# Substitutions in a nanobody against a bacterial cold shock domain

The starting design is a nanobody modelled against a bacterial cold shock domain-containing protein.

Target sequence: MATGTIKKLVGDRGFGFIQTEDGSDIFFHRSQVEGDAFDTLREGQTVSYEKGTDPRRGKPQAEKVSPA

Starting nanobody: QVQLQESGGGLVQAGGSLRLSCAASGRTISDYSMGWFRKAPGKEREFVAAITHYDGETYYADSVKGRFAFSRDNAKNTVYLQMNSLKPEDTAVYYCVAIDMYTLSFRDESKVDYWGQGTQVTVSS

Computed backbone of the complex, before any changes:
């Protein structure tokens, strides 16, 4: 379980980016947000997440994203 | 499976202009942030410019701000770099790059998914 800050939301395409504590960013899709709550998220909001991998592309992604 | 082909390089006098083109094939570039990096002799490859896929904003290295302009034509699957007020220090091989939607780190060459073969720009004094 990691904590980060929402850096960018692309609401019309259903994804966003979390700035991690080490200063990097990690992608997340709306399907990875707990409780179908993607539309309630705001840039600057602190969230909890798990580091994972999107199996389609083999790329890092955040999973189980929820407000901290 | 994205192939990038640069064109428009060449020799130009200082103060002159060149327009680079980068044509993509294989897939549309609408899901990619597109960028340009350059490699000058004896220097490490450096970020030049990018246009982000999600909002179309452009970003430039400090050394080229105000002189270079990046644009995208999704209908032609092509991006352009207009280079004005060229200086000898702009001499380099310019690489078109594609960076997928999974990162905001468009300045980090380790995040580049696809590289073009490069086009030489030479600015004489």
């Amino acid at each position: 379980m990691a904590t980060g800050t929402i850096k960018k939301l692309v609401g019309d395409r259903g994804f966003g980016f979390i700035q991690t504590e080490d200063g990097s960013d990690i992608f997340f899709h709306r399907s990875q947000v707990e409780g179908d709550a993607f539309d309630t998220l705001r840039e600057g909001q602190t969230v909890s997440y798990e580091k994972g991998t999107d199996p389609r592309r083999g790329k890092p992604q955040a999973e189980k994203v929820s407000p901290a | 499976q994205v192939q990038l082909q640069e064109s428009g390089g060449g020799l130009v006098q200082a103060g002159g202009s060149l327009r680079l083109s980068c044509a993509a094939s294989g897939r549309t570039i609408s899901d990619y942030s597109m960028g340009w990096f350059r490699k000058a002799p004896g220097k490490e490859r450096e970020f030049v410019a990018a246009i982000t896929h999600y909002d179309g904003e452009t970003y430039y290295a400090d050394s080229v701000k105000g002189r270079f302009a990046f644009s995208r034509d999704n209908a032609k699957n092509t991006v352009y770099l207009q280079m004005n007020s060229l200086k000898p220090e702009d001499t380099a091989v310019y690489y078109c790059v594609a960076i997928d939607m999974y990162t905001l780190s468009f300045r980090d060459e380790s995040k580049v998914d696809y590289w073009g073969q490069g086009t030489q720009v030479t600015v004489s004094s």

Every structure and outcome here is a computational prediction, and none comes from an assay. Numbering is sequential along each chain, not by an antibody scheme, and residues are the binder's unless assigned to the target.

The nanobody sits mainly on the target's strands. In CDR3, Met101, Tyr102 and Leu104 cover an aromatic patch formed by target Phe15, Phe17 and Phe27. Around it, binder aspartates pair with target Lys8, Arg13 and Lys59.

## F106Y

Phe106 in CDR3 has no steady contact with the target. What does adding a hydroxyl do?

Prediction: The candidate ranks better and is carried forward. Tyr106 makes no steady contact either, but Leu104 gains packing against target Lys8, so the effect may be indirect.

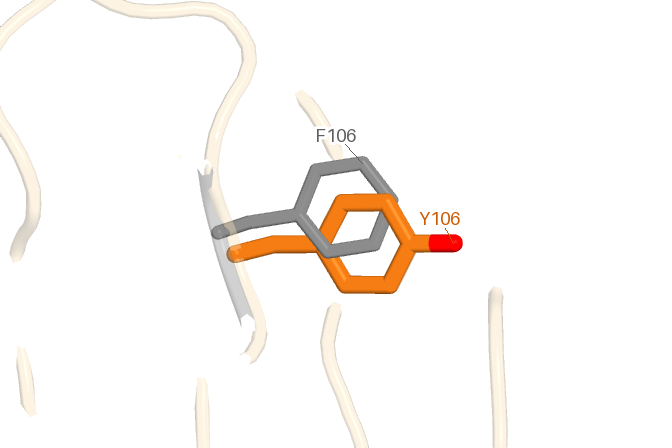
F106Y, with no target residue near enough to draw; close-ups show the old side chain in gray, the new in orange and target residues in blue. Dashes in these pictures mark polar contacts in a single prediction; the discussion ignores those that don't recur across predictions.

## H53L and D100L

His53 in CDR2 touches target Phe15 and makes a backbone hydrogen bond to target Arg13. Asp100 now pairs with target Arg57 and touches target Lys59. How do two leucines compare?

Prediction: The calculation favors the pair, and both stay. Leu53 packs against target Arg13 and Phe15, and Leu100 against target Arg57, while Asp31 loses its salt bridge to target Arg13. Nonpolar packing may outweigh the lost charge pairs, though neither substitution can be credited alone.

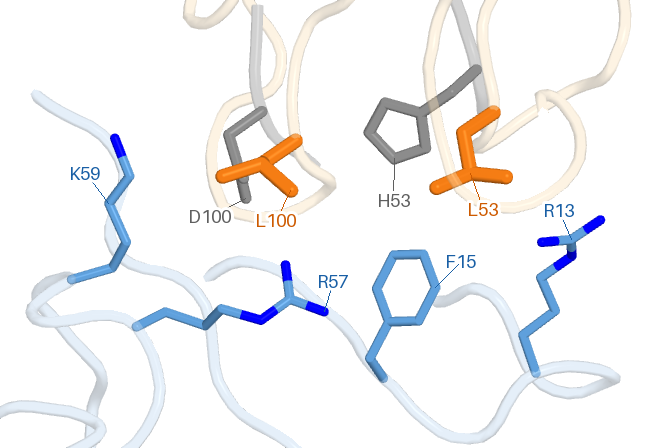
H53L and D100L with target Arg13, Phe15, Arg57 and Lys59.

## Y102W

Tyr102 lies against target Phe27, Asp54, Arg57 and Lys59, and hydrogen-bonds to that aspartate. How does tryptophan fare here?

Prediction: It ranks far worse and is dropped. The model cannot place this nanobody confidently. The larger ring, lacking tyrosine's hydroxyl, probably cannot reproduce the same packing and hydrogen bond.

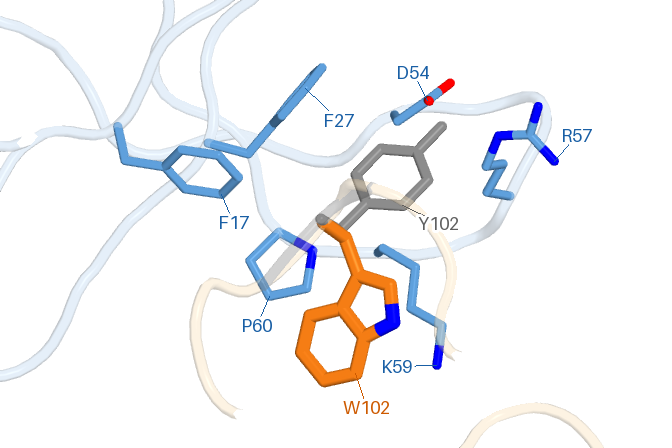
Y102W among target Phe27, Asp54, Arg57 and Lys59.

## Y54W, D55G and S105R

In CDR2, Tyr54 only grazes target Lys8, Val10 and Phe15, and Asp55 grazes the same lysine. Ser105 in CDR3 has no steady contact. What follows from changing all three?

Prediction: Computed affinity increases, making this the best design so far. Trp54 packs across target Lys8, Val10, Phe15 and Phe17, Gly55 has no lasting contact, and Arg105 brushes target Asp25. Target Lys8 gains a salt bridge with Glu57 but loses Leu104's packing, and Leu53 trades packing against target Arg13 for a backbone hydrogen bond. The broad indole plausibly suits this nonpolar surface, but the three substitutions are judged together.

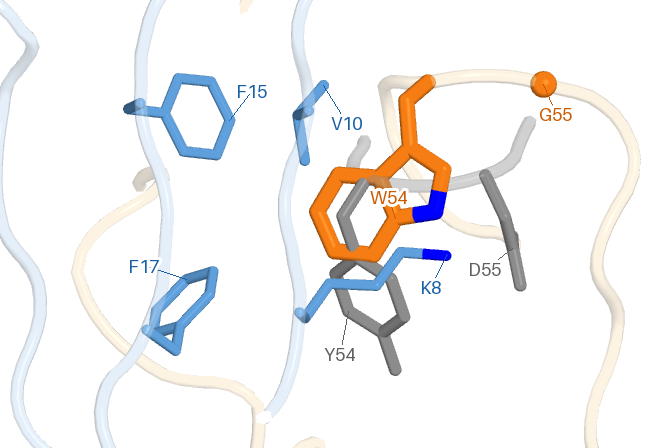
Y54W and D55G with target Lys8, Val10, Phe15 and Phe17.

## L53Y

Leu53 rests on target Phe15, with a backbone hydrogen bond to target Arg13. What does an aromatic side chain do here?

Prediction: By the model, the candidate is far less likely to bind, so leucine stays. No reliable pose emerges; tyrosine may be the wrong shape for this spot.

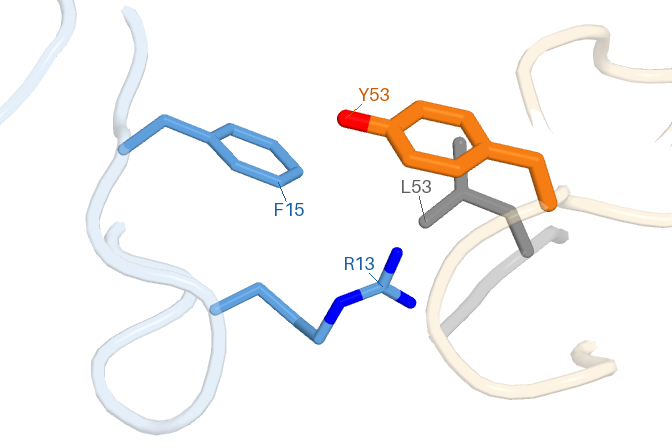
L53Y beside target Arg13 and Phe15.

## K111E

Lys111 in CDR3 makes no sustained target contact. Does reversing its charge matter?

Prediction: The reversal is strongly disfavored by the calculation and is discarded. The binder's placement becomes uncertain, which the contacts do not explain.

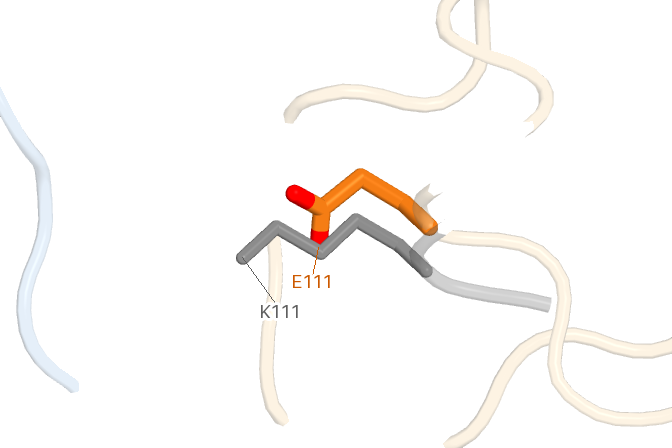
K111E, with no target residue within drawing distance.

## Y102S and D113L

Tyr102 touches target Phe27, Asp54, Arg57 and Lys59, while Asp113 in CDR3 forms a salt bridge with that lysine. What happens with serine and leucine in their places?

Prediction: The pair is expected to weaken binding greatly and is not kept. The model settles on no pose. Serine lacks the ring and leucine the charge, and either loss could be responsible.

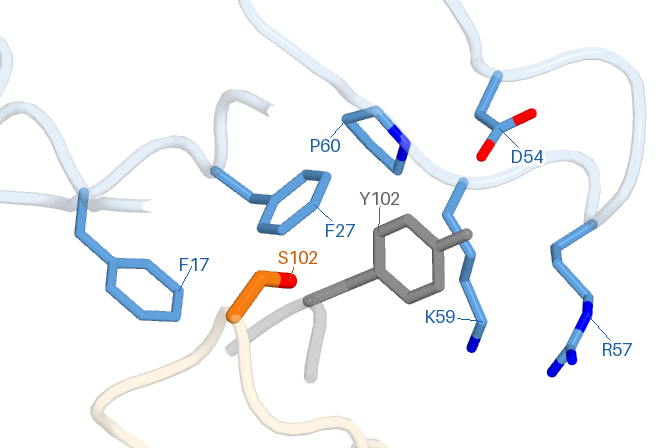
Y102S laid onto the earlier design's pose, near target Phe27, Asp54, Arg57 and Lys59.

## D31S, L53I and L100R

Asp31 in CDR1 lightly touches target Arg13, Leu53 contacts target Arg13 and Phe15, and Leu100 leans on target Arg57. How does this triple substitution rank?

Prediction: It ranks far worse, without a dependable pose, and is set aside. Arg100 might be repelled by target Arg57 and Lys59, although isoleucine's branching or the lost aspartate could also contribute.

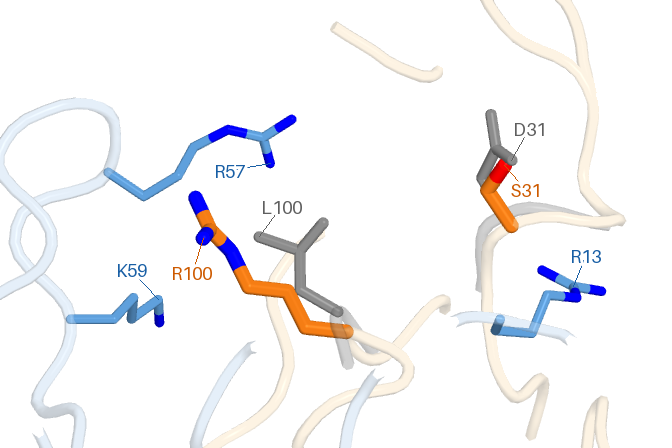
L100R and D31S laid onto the earlier design's pose, with target Arg13, Arg57 and Lys59.

## L53R and Y102W

Leu53 sits by target Arg13 and Phe15, and Tyr102 hydrogen-bonds to target Asp54. What comes of pairing arginine at the first site with tryptophan at the second?

Prediction: Modelled affinity decreases sharply, and neither is retained. No convincing complex forms in the model. Y102W is already disfavored alone, so any repulsion between Arg53 and target Arg13 remains a guess.

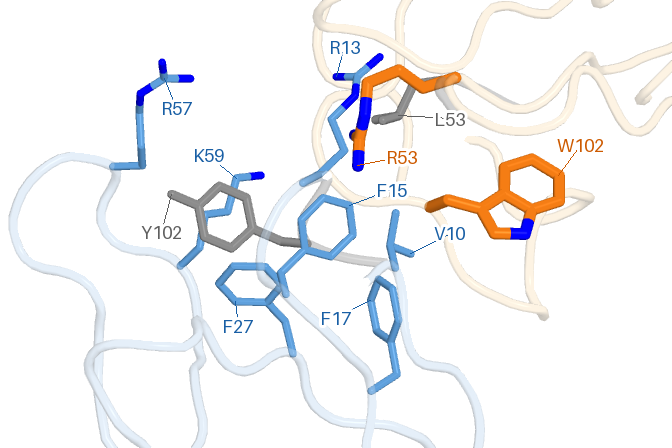
Y102W and L53R laid onto the earlier design's pose, with target Arg13, Phe15, Phe27 and Arg57.

## W54Y

Trp54 spans target Lys8, Val10, Phe15 and Phe17. What if it reverts to tyrosine while Gly55 and Arg105 remain?

Prediction: The reversion ranks far worse, so tryptophan stays. Tyr54 keeps the other contacts but misses target Phe17, and Glu57 loses its salt bridge to target Lys8. This isolates position 54 and suggests that the larger ring's reach matters.

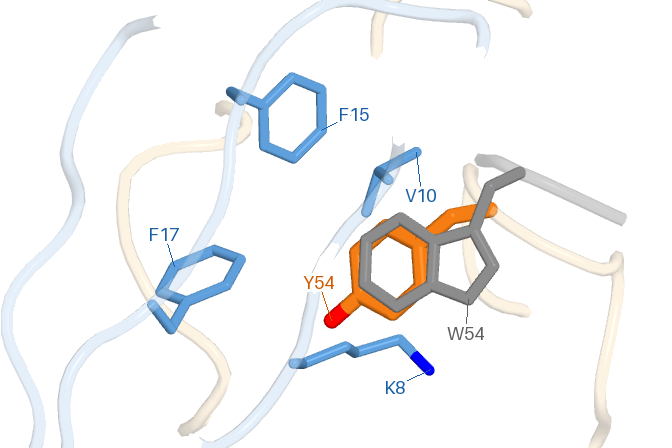
W54Y against target Lys8, Val10, Phe15 and Phe17.

## L100W

Leu100 packs against target Arg57, a loop residue. How does a larger hydrophobic side chain compare?

Prediction: The calculation strongly disfavors it, and leucine remains. Trp100 touches the same arginine, so the contacts offer no explanation; its bulk may strain CDR3.

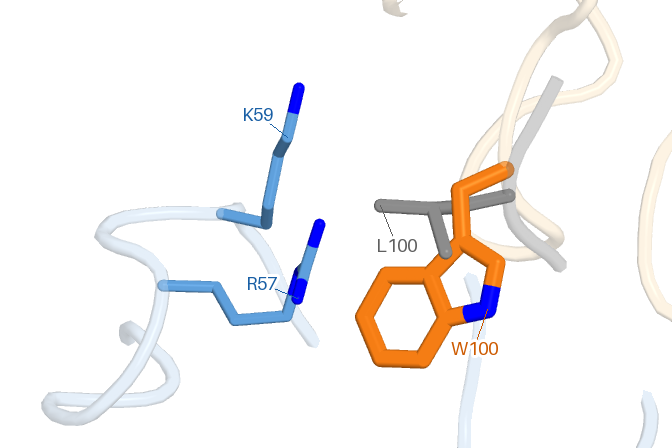
L100W beside target Arg57 and Lys59.

## L100Q, Y102W and T103K

Leu100 and Tyr102 both contact target Arg57, while Thr103 skims target Phe17. What is the effect of these three CDR3 substitutions?

Prediction: The candidate is much less likely to bind, by the model, and is dropped. Its pose is unresolved. Y102W could account for this alone, so little can be inferred about the other two.

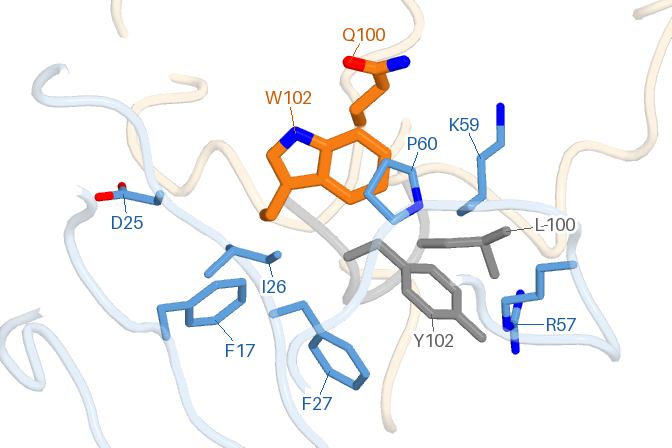
Y102W and L100Q with target Phe17, Phe27, Arg57 and Lys59.

## M101R

Met101 lies on target Phe15 and Phe27. How does arginine, also long and flexible, fare?

Prediction: It is predicted to weaken binding severely, and methionine is kept. The model finds no trustworthy placement, perhaps because burying a charge on these rings costs more than cation–aromatic attraction repays.

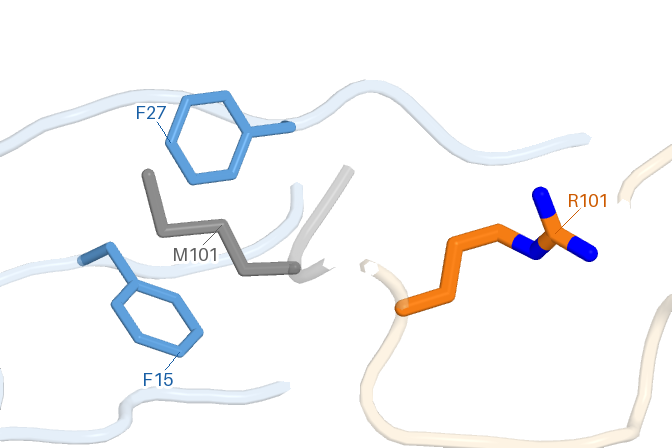
M101R laid onto the earlier design's pose, with target Phe15 and Phe27.

## S33T

Ser33 in CDR1 has no persistent target contact. What does an extra methyl group do?

Prediction: The candidate ranks better and becomes the best design so far. Thr33 also lacks steady contact, so the interface does not explain the gain; threonine may help shape the loop.

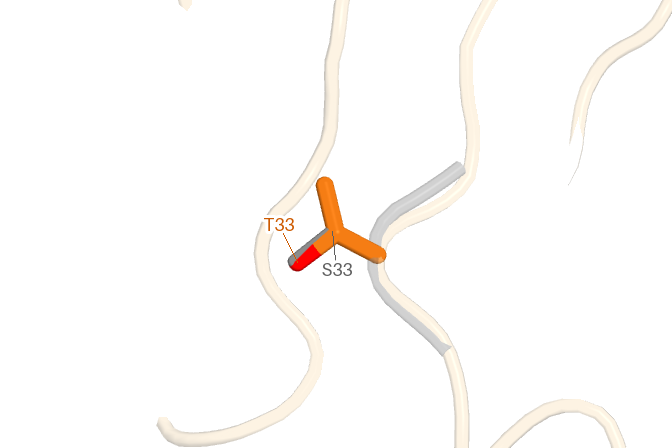
S33T, with no target residue close enough to show.

## S30G

Ser30 in CDR1 makes a backbone hydrogen bond to target Arg13. What happens without its side chain?

Prediction: The ranking is essentially unchanged, and serine stays. Gly30 makes the same bond, which suggests that the side chain contributes little.

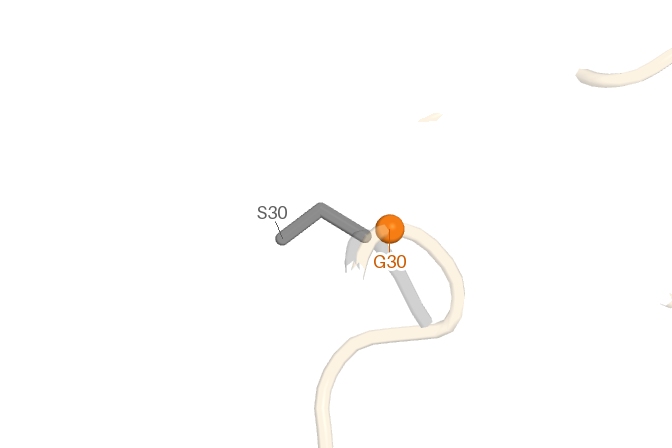
S30G, with no target residue drawn.

## S30D, L53F and Y114H

Ser30 and Leu53 make backbone hydrogen bonds to target Arg13, Leu53 also touches target Phe15, and Tyr114 in CDR3 brushes target Arg57. How does this combination fare?

Prediction: It ranks worse and is not adopted. Both bonds persist, His114 has no steady contact, and Leu104 gains a backbone hydrogen bond to target Asp25. Phe53 packs against target Arg13, Phe15 and Phe17, but Trp54 loses both phenylalanines and Leu100 loses target Arg57. Phe53 may compete with Trp54 for one surface, though its effect is not isolated.

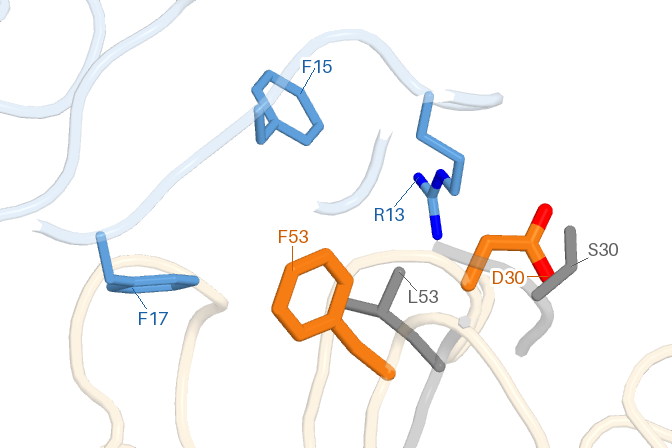
L53F and S30D with target Arg13, Phe15 and Phe17.

## D31N and L53Y

In the best design so far, Asp31 forms a salt bridge with target Arg13, and Leu53 contacts target Arg13 and Phe15. What do asparagine and tyrosine do together?

Prediction: Computed affinity decreases steeply, and both are discarded. Asn31 only grazes target Arg13, while Tyr53 keeps leucine's contacts and adds packing against that arginine. The lost salt bridge may hurt, but L53Y is also disfavored alone.

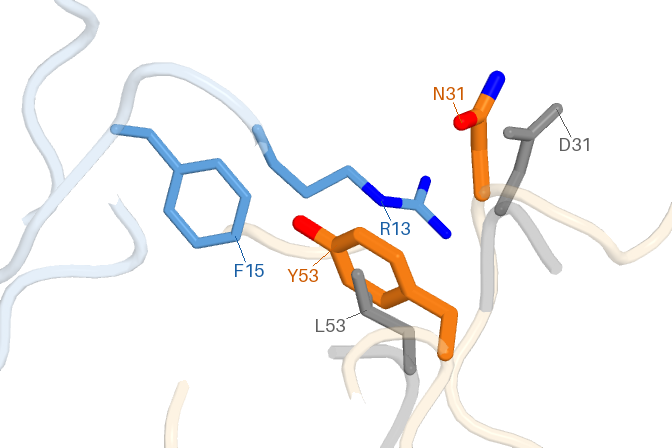
L53Y and D31N beside target Arg13 and Phe15.

## The final design and what the target wants

The best design overall carries S33T, H53L, Y54W, D55G, D100L, S105R and F106Y. It ranks far better than the start, and its predicted interface is moderately confident.

Final sequence: QVQLQESGGGLVQAGGSLRLSCAASGRTISDYTMGWFRKAPGKEREFVAAITLWGGETYYADSVKGRFAFSRDNAKNTVYLQMNSLKPEDTAVYYCVAILMYTLRYRDESKVDYWGQGTQVTVSS

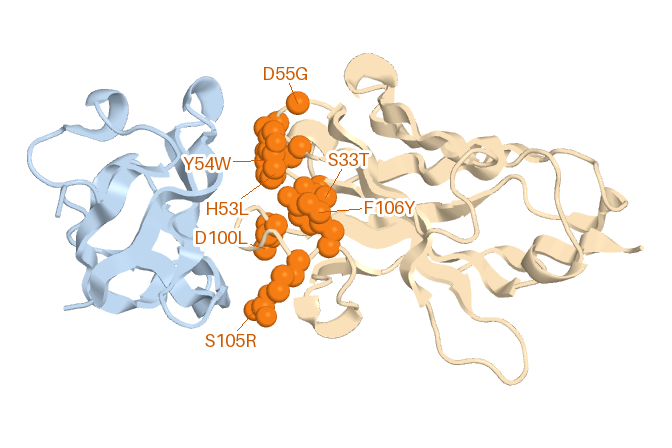
The final complex, with the target in pale blue, the binder in pale orange and side chains that differ from the start as orange spheres.

The predictions favor nonpolar cover for the target's aromatic patch: leucine at 53, a broad tryptophan at 54, methionine at 101 and leucine at 104. Beside target Arg57, they favor leucine at 100 and tyrosine at 102, which also hydrogen-bonds to target Asp54. At the rim, acidic Asp31, Glu57 and Asp113 pair with target Arg13, Lys8 and Lys59, respectively. Thr33, Tyr106 and Lys111 are preferred despite having no steady contacts.

The calculations argue against tyrosine at 53, tryptophan at 100 or 102, a smaller ring at 54 and arginine at 101. For predicted binding, fit at each position appears to matter more than bulk or added contacts.